# Fitting an Antibody to a Bacterial Anti-Sigma Factor Antagonist

The target is an anti-sigma factor antagonist from Bacteria, one of the proteins that free sigma factors by binding their inhibitors. The binder is an antibody Fv, a heavy-chain and a light-chain variable domain. Its footprint lies mostly on target helices, with a nearby loop contributing F51 and D53.

The surface has two characters. One side is largely nonpolar: target L57, V61, V86, L89 and I92, with the small residues S54, G58 and T90 among them. The other is polar and positively charged: target K62, R68, K69 and K94, alongside Y64, S65, I66 and Q95.

Target sequence: MKIKSRIDESIAILEIEGSLSSEEKLIFEKEINQYVEKKLNLVLDLSKVTFIDSTTLGSLVKYYSIYRKENKHILMASINRQIYDVFQLTGIAKQIQIFDSTQKAIDFIRGS

Starting antibody: VH: QVQLVQSGAEVKKPGSSVKVSCKASGYTFTVVPIHWVRQAPGQGLEWIGYIDPQNGNTEYNQKFKDKATITADESTNTAYMELSSLRSEDTAVYYCARGLKALDYWGQGTLVTVSS VL: DIQMTQSPSTLSASVGDRVTITCSASSSIYLLHWYQQKPGKAPKLLIYTVDFLESGVPARFSGSGSGTEFTLTISSLQPDDFATYYCHQSDDSEQTFGQGTKVEVK

The two are predicted to dock like this:
């Protein structure tokens, strides 16, 4: 798993590559937690994610609830069909918004 | 349509074991954890634990870690819970349910009765 | 682990009443869910992640709260709503349910 991060005018963008599994959970959560502490909106670019397990999906649900309490966004972008189907089957798509591209997610935050 | 169908009621003697099955259909079995929840007669719900069928990883309520063993068989889309060293206090309805954090689909329940 | 305490344990109500059930956590949580259970039946998910209404659940059900205090509300009780209600936290690796609130006919 590789993570590249950047901040674009108070929006944190995490570009994630590879597997999001229980083995990488601590690293993944440590990265997100720093942006929670900074109170920044978060966009997860999942364009290079090949696998995500239920433990990591569960963490995303919890981060959604944390972000919502702070009136901040956590958004998903650029997921492939396989990951999208997992989000639908697990019910994550009912809570977390998914965008076709990172730029569309950024535009949503700025235009809303 | 998502279904969880459990094995039938069991009557057991103290000291024996029981294995309850939970067959899933209508979704991709490996992407959603299976949980086990018990309800003793006239009592509330108690969470036992779950399994991630993708990798076999489990989490247990500490109360049940030496009592319950949760497994899954991907080839048959079936989760199992085995209860060992049964006592009369283990008499309950045992439910399987699926979900990441909330339990959105439940099996019909399996009554396990432990009596001498 | 996180203990969940429901109040009241039993509630007598009439059709049309506004019903409020509370759930208190021993520490702050973000993931709180509500279930309905009728005698001889499996529990049914009503509300997930505090206030999201599960598909097929009537709009008269709602959830609210944060931190340690959470509420399930039935705005106008219907005959189908006489049941036992449970809250459930899944913040911790060890999940817990409240003890239940029975809503019965007055």
């Amino acid at each position: 798993m590789k993570i590249k991060s950047r901040i674009d005018e108070s929006i944190a963008i995490l570009e994630i590559e590879g597997s999001l599994s229980s083995e990488e959970k601590l690293i993944f959560e440590k990265e997100i937690n720093q942006y929670v502490e900074k109170k920044l909106n978060l966009v997860l670019d999942l364009s290079k994610v090949t696998f995500i397990d239920s433990t990591t999906l569960g963490s995303l649900v919890k981060y959604y609830s944390i972000y919502r309490k702070e009136n901040k966004h956590i958004l998903m972008a650029s997921i492939n069909r396989q990951i999208y189907d997992v989000f639908q089957l697990t019910g994550i798509a009912k809570q977390i918004q998914i965008f076709d591209s990172t730029q569309k997610a950024i535009d949503f935050i700025r235009g809303s | 349509q998502v279904q969880l169908v459990q094995s039938g009621a069991e009557v057991k003697k103290p000291g024996s074991s029981v294995k309850v099955s939970c067959k899933a259909s209508g979704y991709t079995f490996t992407v959603v954890p299976i949980h086990w929840v018990r309800q003793a007669p006239g009592q509330g719900l108690e969470w036992i634990g779950y399994i991630d069928p993708q990798n076999g990883n489990t989490e247990y309520n500490q109360k049940f870690k030496d009592k319950a063993t949760i497994t899954a068989d991907e080839s048959t889309n079936t989760a199992y819970m085995e209860l060992s060293s049964l006592r009369s206090e283990d008499t309950a309805v045992y439910y399987c349910a699926r979900g990441l954090k909330a339990l959105d689909y439940w099996g019909q329940g399996t009554l396990v009765t432990v009596s001498s | 682990d996180i203990q969940m305490t429901q109040s009241p344990s039993t509630l007598s109500a009439s059709v049309g009443d506004r019903v409020t059930i509370t759930c208190s956590a021993s520490s702050s949580i973000y993931l709180l869910h509500w279930y309905q259970q009728k005698p001889g039946k499996a529990p049914k998910l009503l509300i997930y992640t505090v206030d999201f209404l599960e598909s097929g659940v009537p709009a008269r059900f709602s959830g609210s709260g944060s931190g340690t205090e959470f509420t399930l509300t039935i705005s106008s009780l219907q005959p189908d709503d006489f049941a036992t209600y449970y809250c459930h936290q899944s913040d911790d690796s060890e999940q817990t349910f409240g003890q239940g609130t029975k809503v019965e006919v007055k």

Residues are numbered sequentially along each chain as shown, not by an antibody scheme.

In the starting model, the heavy chain covers the nonpolar side. V31 touches target L89, P33 touches S54, and L100 sits among S54, L57, T90 and I92, with K101 beside G58 and V61. D52 hydrogen-bonds to target S54 but also lies near D53, a like charge. The light chain covers the charged side. Y30 lies over target S65, I66 and K69, L31 over V61 and K62, and F52 over Y64, R68 and Q95. D51 pairs with target R68 and D91 with K62, while Y48 and T49 meet Q95.

The structures and the binding effects described here all come from computation, so read each one as a prediction, not a measurement.

## Trial 1

The mutations are light-chain Y30D and light-chain E54D. Computed binding goes down sharply, and the incumbent stays. Y30 had covered target S65, I66 and K69, with its backbone hydrogen-bonded to S65; E54 made only marginal contact with K94. With both changed, neither residue can be placed reliably. The loss of the broad aromatic ring at position 30 is a likely contributor, but the two mutations are not separated.

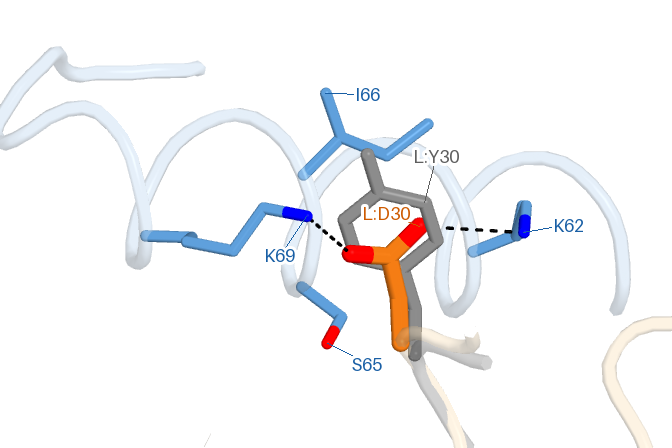
Light-chain Y30D near target K62, S65, I66 and K69, with the old side chain gray, the new one orange and the target blue. Only one of the repeated predictions is pictured each time, with dashes for its possible hydrogen bonds; some don't hold up in repeat predictions, and the text doesn't count them.

## Trial 2

The mutation is heavy-chain V31L. Computed binding drops sharply, so the incumbent is kept. V31 rested on target L89; the larger leucine still does, and reaches V86 as well. Both are nonpolar neighbors that ought to welcome it. The contacts therefore do not explain the result.

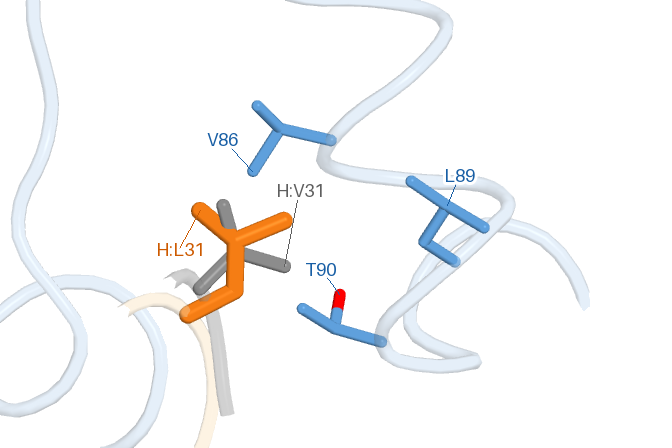
Heavy-chain V31L near target V86, L89 and T90.

## Trial 3

The mutation is light-chain Y30F, which removes only the ring's hydroxyl. Computed binding goes down, though less severely than in the previous trial, and the incumbent holds. Phenylalanine keeps every listed contact: target S65, I66 and K69, plus the backbone hydrogen bond to S65. The hydroxyl probably helps in this polar neighborhood, but the contacts do not show how.

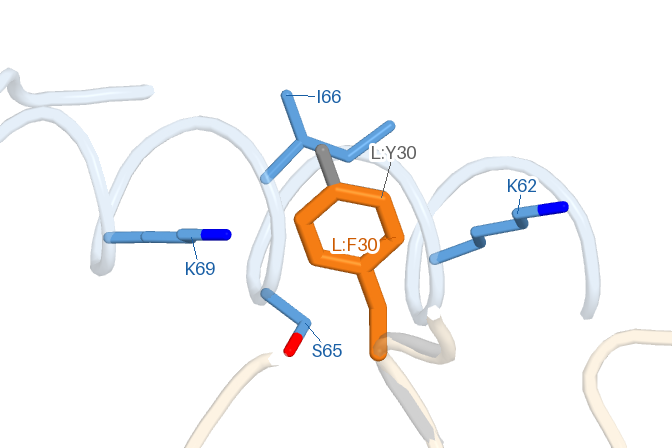
Light-chain Y30F near target K62, S65, I66 and K69.

## Trial 4

The mutation is light-chain Y30R. Computed binding falls sharply, and the incumbent remains. The tyrosine's contacts with target S65, I66 and K69 give way to an arginine with no dependable position. A likely reason is charge: arginine brings a positive group to a region that already holds target K62, R68 and K69.

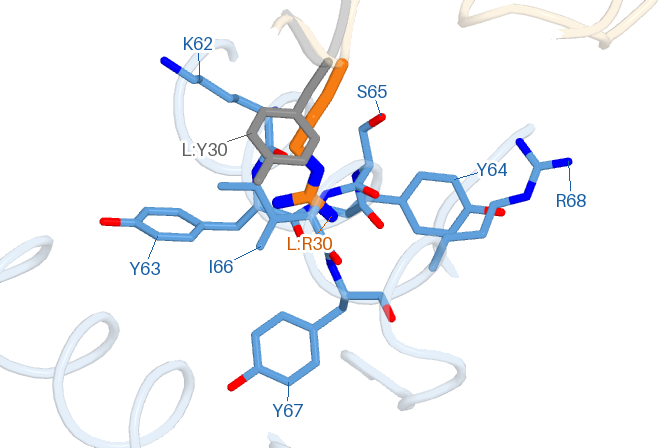
Light-chain Y30R, laid onto the earlier design's pose, near target K62, Y63, Y64, S65, I66, Y67 and R68.

## Trial 5

The mutation is light-chain D51N. Computed binding goes down by a large margin, leaving the incumbent in place. D51 forms a salt bridge with target R68. Asparagine is similar in size but neutral, and the model cannot place it with confidence. Losing the negative charge opposite an arginine is the probable cause.

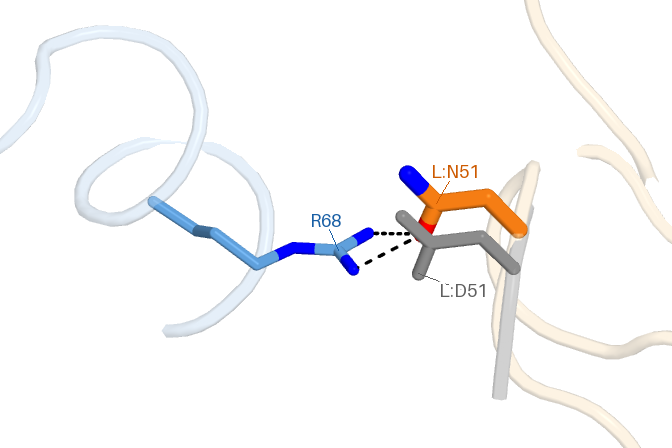
Light-chain D51N near target R68.

## Trial 6

The mutation is light-chain V50I. Computed binding goes up, and the design carrying I50 becomes the incumbent. V50 had no lasting contact with the target; isoleucine, slightly larger and still nonpolar, just reaches target S65. Elsewhere, heavy-chain Y27 now touches target L89. These are small changes, and they only partly account for the gain.

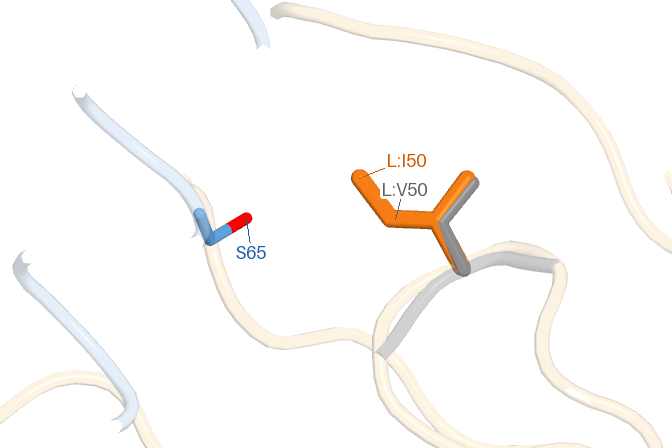
Light-chain V50I near target S65.

## Trial 7

The mutations are heavy-chain L100I and heavy-chain K101T. Computed binding goes up again, and both are carried forward. I100 keeps L100's contacts with target S54, L57 and T90 and adds I92. T101 keeps V61 but gives up G58. Heavy-chain V32 now meets target T90 and light-chain Y30 meets K62, while heavy-chain Y27 leaves L89. Isoleucine's fit among nonpolar neighbors may help, but the pair was changed together, so neither mutation can claim the gain.

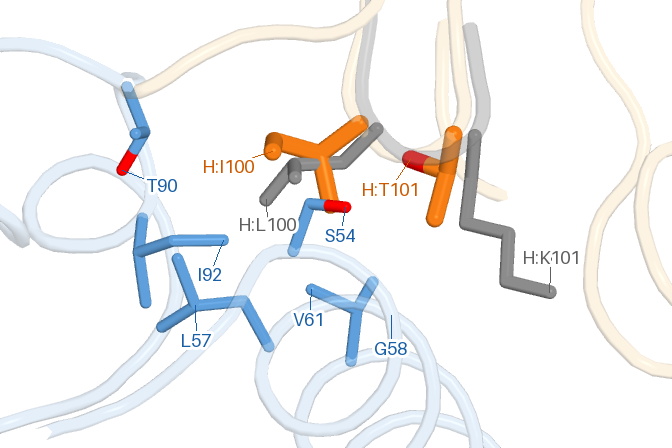
Heavy-chain L100I and K101T near target S54, L57, G58, V61, T90 and I92.

## Trial 8

The mutations are heavy-chain V31L and light-chain L31N. Computed binding drops sharply, and the incumbent stays. The antibody is modeled in a different pose. Heavy-chain L31 leaves target L89 and makes a backbone hydrogen bond to R68, while light-chain N31 leaves V61 and K62, its side chain now hydrogen-bonding to the backbone of I98. Putting a polar amide where leucine had met target V61 may be part of the problem, though the two mutations cannot be told apart here.

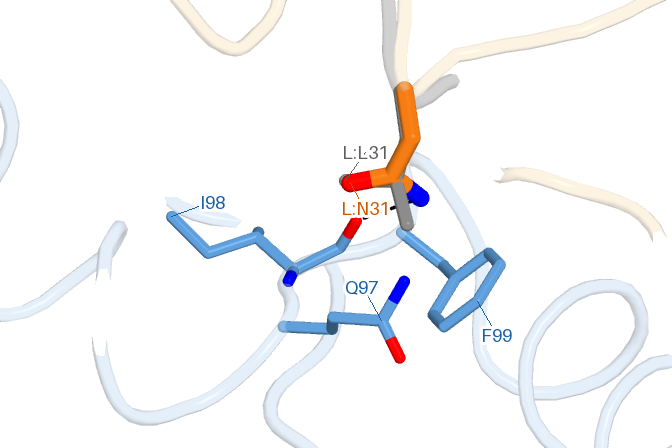
Light-chain L31N near target Q97, I98 and F99, with the old binder laid onto the new pose.

## Trial 9

The mutation is heavy-chain V31L, now tried alone on the updated incumbent. Computed binding is essentially unchanged, so the incumbent is retained. Leucine again touches target V86 as well as L89, but heavy-chain D52 comes close to target D53, a like charge. That repulsion may offset the added nonpolar contact. The same mutation fared much worse on the starting design, so its effect depends on the surrounding sequence.

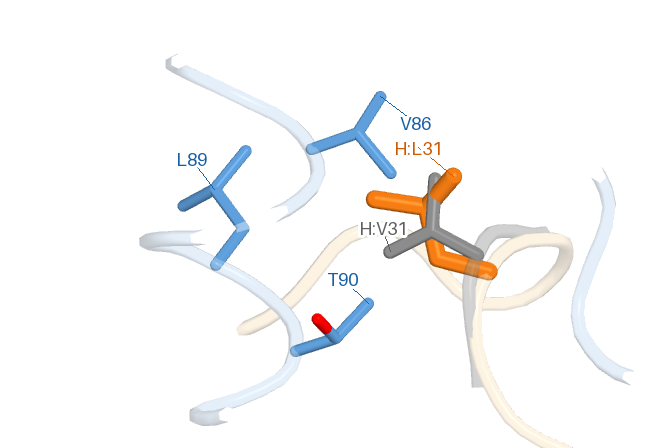
Heavy-chain V31L near target V86, L89 and T90.

## Trial 10

The mutations are light-chain I50L and light-chain F52K. Computed binding falls steeply, and the incumbent is unchanged. L50 has no lasting contact, and K52 only grazes target Y64, K94 and Q95, where F52 had covered Y64, R68 and Q95. The pose shifts: heavy-chain V31, P33 and Q54 lose L89, S54 and F51, while T30 and D52 gain hydrogen bonds to S54 and T55. Bringing a lysine towards target R68 and K94 is a plausible fault, but the mutations came as a pair.

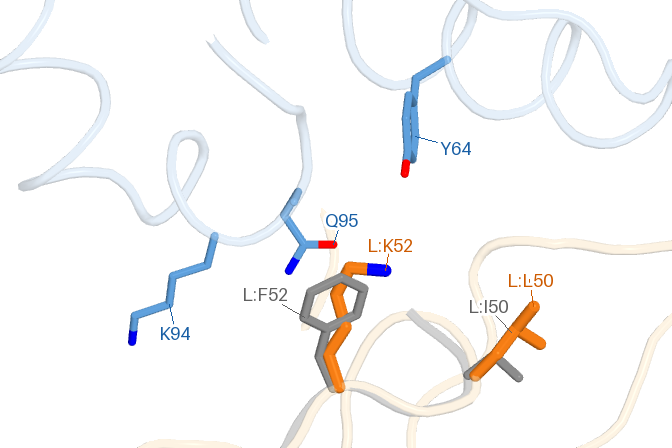
Light-chain F52K and I50L near target Y64, K94 and Q95, with the old binder laid onto the new pose.

## Trial 11

The mutation is heavy-chain Q54G. Computed binding stays about level, and the incumbent remains. Q54 had rested against target F51; glycine, with no side chain, makes no lasting contact. The glutamine's contact therefore seems to contribute little.

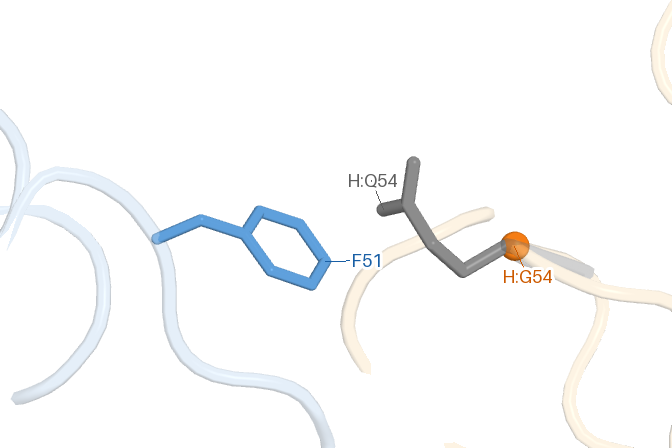
Heavy-chain Q54G near target F51.

## Trial 12

The mutations are heavy-chain I100L and light-chain L31M. Computed binding goes down sharply, and neither is adopted. Heavy-chain L100 keeps target L57 and T90 but loses S54 and I92. Light-chain M31 keeps V61 and exchanges K62 for S65. Heavy-chain V31 also leaves L89, and light-chain Y30 leaves K62, while heavy-chain Q54 gains D53. The thinner nonpolar contact fits the decline, but the trial does not show which mutation matters more.

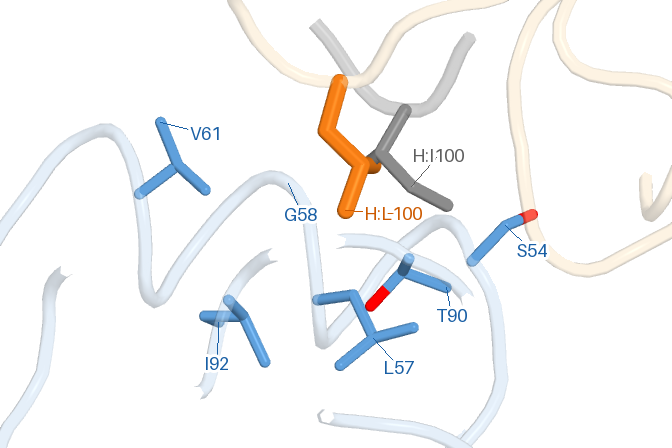
Heavy-chain I100L near target S54, L57, G58, V61, T90 and I92.

## Trial 13

The mutations are heavy-chain I100T and light-chain Y48N. Computed binding goes down, and the incumbent holds. T100 keeps target L57 and I92 but loses S54 and T90. N48 replaces the tyrosine's contact on Q95 with a hydrogen bond to the same residue, and heavy-chain T101 gains G58. Both new side chains are smaller and less able to fill nonpolar space, a likely reason for the loss, though it cannot be assigned to either one.

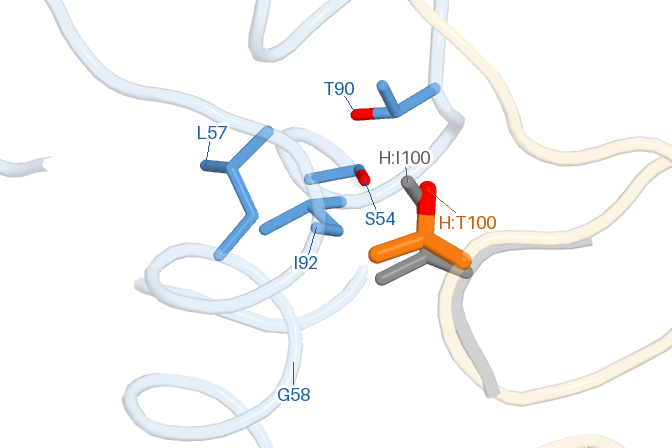
Heavy-chain I100T near target S54, L57, G58, T90 and I92.

## Trial 14

The mutations are heavy-chain V31L and heavy-chain V32I. Computed binding goes up, and both enter the incumbent. L31 now touches target V86, L89 and T90, and I32 keeps V32's contact with T90, while I100 gives up S54. Larger nonpolar side chains suit this patch. Because V31L alone left this same incumbent level, the gain appears to need V32I, either by itself or in combination.

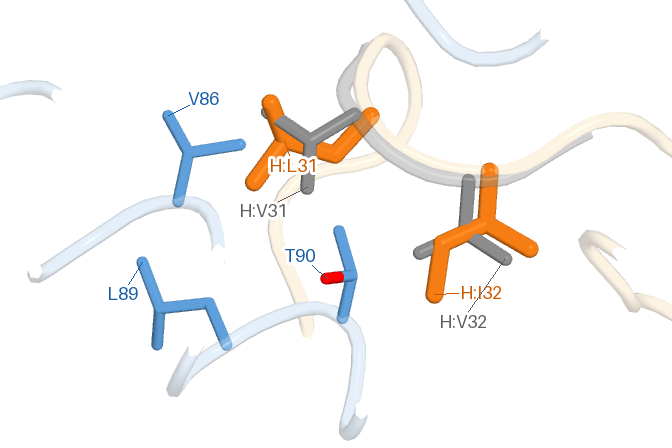
Heavy-chain V31L and V32I near target V86, L89 and T90.

## Trial 15

The mutation is heavy-chain I100N. Computed binding falls sharply, and the incumbent stays. I100 had been in contact with target L57, T90 and I92; asparagine has no reliable placement. A polar amide is probably a poor match for the nonpolar L57 and I92.

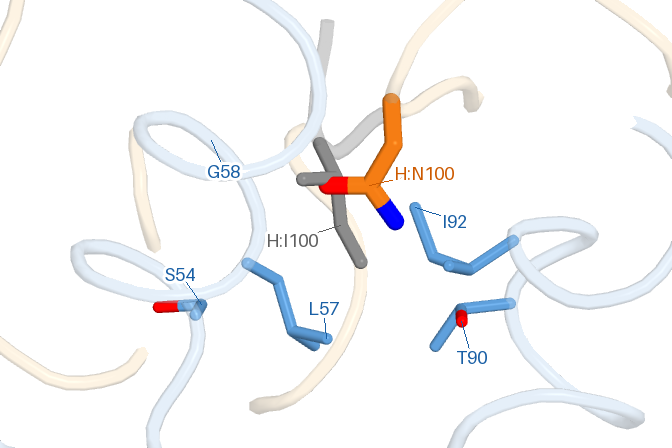
Heavy-chain I100N near target S54, L57, G58, T90 and I92.

## Trial 16

The mutations are light-chain L31I and light-chain Y48D. Computed binding goes down, and the incumbent is kept. I31 retains target V61 and K62. D48 gains a salt bridge with K94 and a hydrogen bond to Q95, and light-chain E54 also pairs with K94. Heavy-chain I100 regains S54, but L31 loses T90. Losing the aromatic ring at position 48 may outweigh the new charge pairing, though L31I could also contribute.

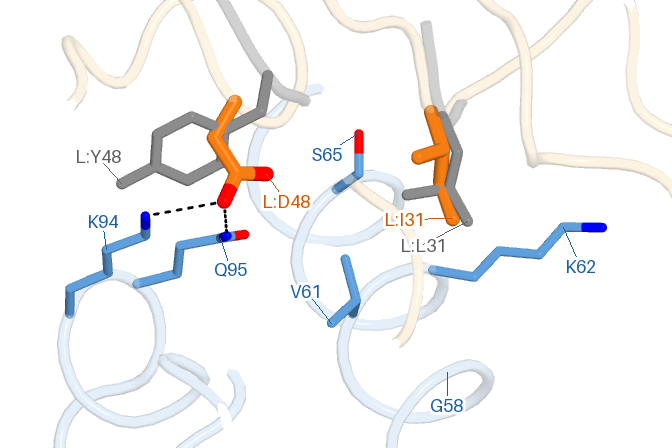
Light-chain L31I and Y48D near target G58, V61, K62, S65, K94 and Q95.

## Trial 17

The mutations are heavy-chain I32L and heavy-chain D52T. Computed binding drops sharply, and the incumbent survives. L32 still touches target T90, but T52 loses D52's hydrogen bond to S54 and only skims S54 and T55. The pose shifts, costing heavy-chain L31, P33 and Q54 their contacts with T90, S54 and F51. Heavy-chain N55 gains a hydrogen bond to T55, and light-chain Y30 gains Y64 and R68. The lost hydrogen bond is a reasonable suspect, but the mutations were not tested apart.

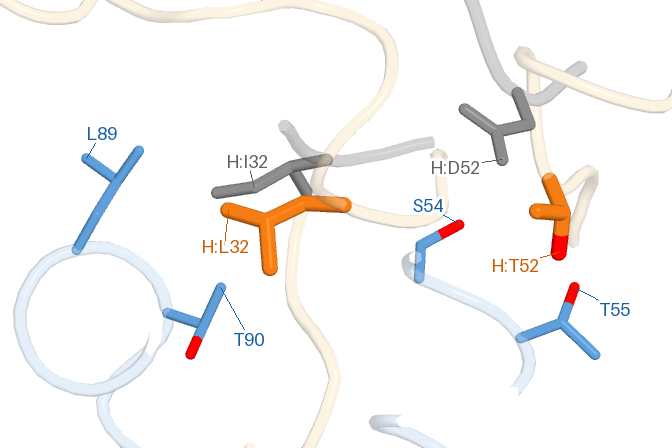
Heavy-chain I32L and D52T near target S54, T55, L89 and T90.

## Trial 18

The mutations are heavy-chain L31M and light-chain Y48F. Computed binding goes down, and the incumbent remains. M31 keeps target V86 and L89 but loses T90. F48 keeps Q95 and adds K94, light-chain E54 pairs with K94, and heavy-chain I100 regains S54. On balance, the contacts do not explain the decline.

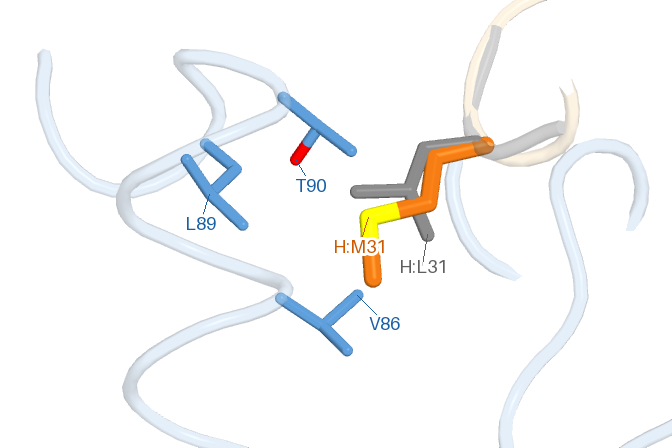
Heavy-chain L31M near target V86, L89 and T90.

## The design that stands at the end

The best design overall is the one set in Trial 14. It differs from the start by heavy-chain V31L, V32I, L100I and K101T and light-chain V50I. Its computed binding is far above that of the starting antibody, and its interface is modeled with confidence.

Final antibody: VH: QVQLVQSGAEVKKPGSSVKVSCKASGYTFTLIPIHWVRQAPGQGLEWIGYIDPQNGNTEYNQKFKDKATITADESTNTAYMELSSLRSEDTAVYYCARGITALDYWGQGTLVTVSS VL: DIQMTQSPSTLSASVGDRVTITCSASSSIYLLHWYQQKPGKAPKLLIYTIDFLESGVPARFSGSGSGTEFTLTISSLQPDDFATYYCHQSDDSEQTFGQGTKVEVK

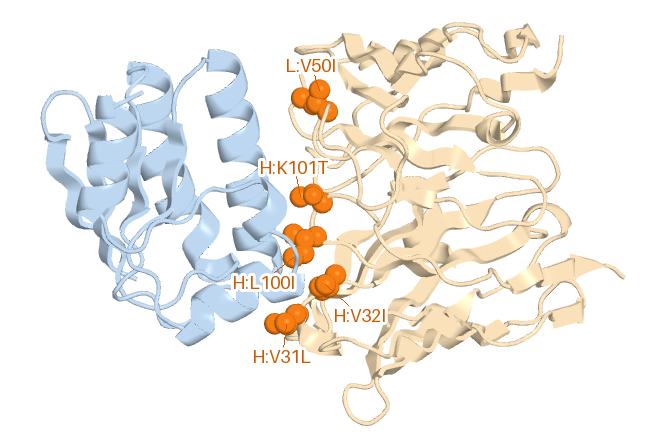
The whole final complex, with the target pale blue, the binder pale orange and the side chains that differ from the start as orange spheres.

## What this target wants from a binder

On the heavy-chain side, the predictions favor branched, nonpolar side chains against target L57, V86, L89, T90 and I92. Position 100 prefers isoleucine: asparagine alone is strongly unfavorable, and leucine and threonine also lose, though each arrived with a partner. Leucine at 31 with isoleucine at 32 is the favored pair, but leucine at 31 alone ranges from harmful to neutral depending on the background. Threonine at 101 is supported only alongside I100. Aspartate at 52 looks worth keeping for its hydrogen bond to target S54, with the doubt that its replacement was tested in a pair. Position 54 is tolerant.

On the light-chain side, the predictions favor a negative charge at 51, facing target R68, and a full tyrosine at 30, where phenylalanine, arginine and, in a pair, aspartate all fall short. Isoleucine at 50 improves on valine. Leucine at 31, tyrosine at 48 and phenylalanine at 52 outlast every substitute tried, but always in paired trials, so their individual weight is uncertain. D91, opposite target K62, and T49, at Q95, were never varied; keeping them is sensible but untested.

What to avoid follows from the surface: polar side chains against the nonpolar patch, and added positive charge near target K62, R68, K69 and K94. A new salt bridge or hydrogen bond is no guarantee of improvement, since several losing designs gained one.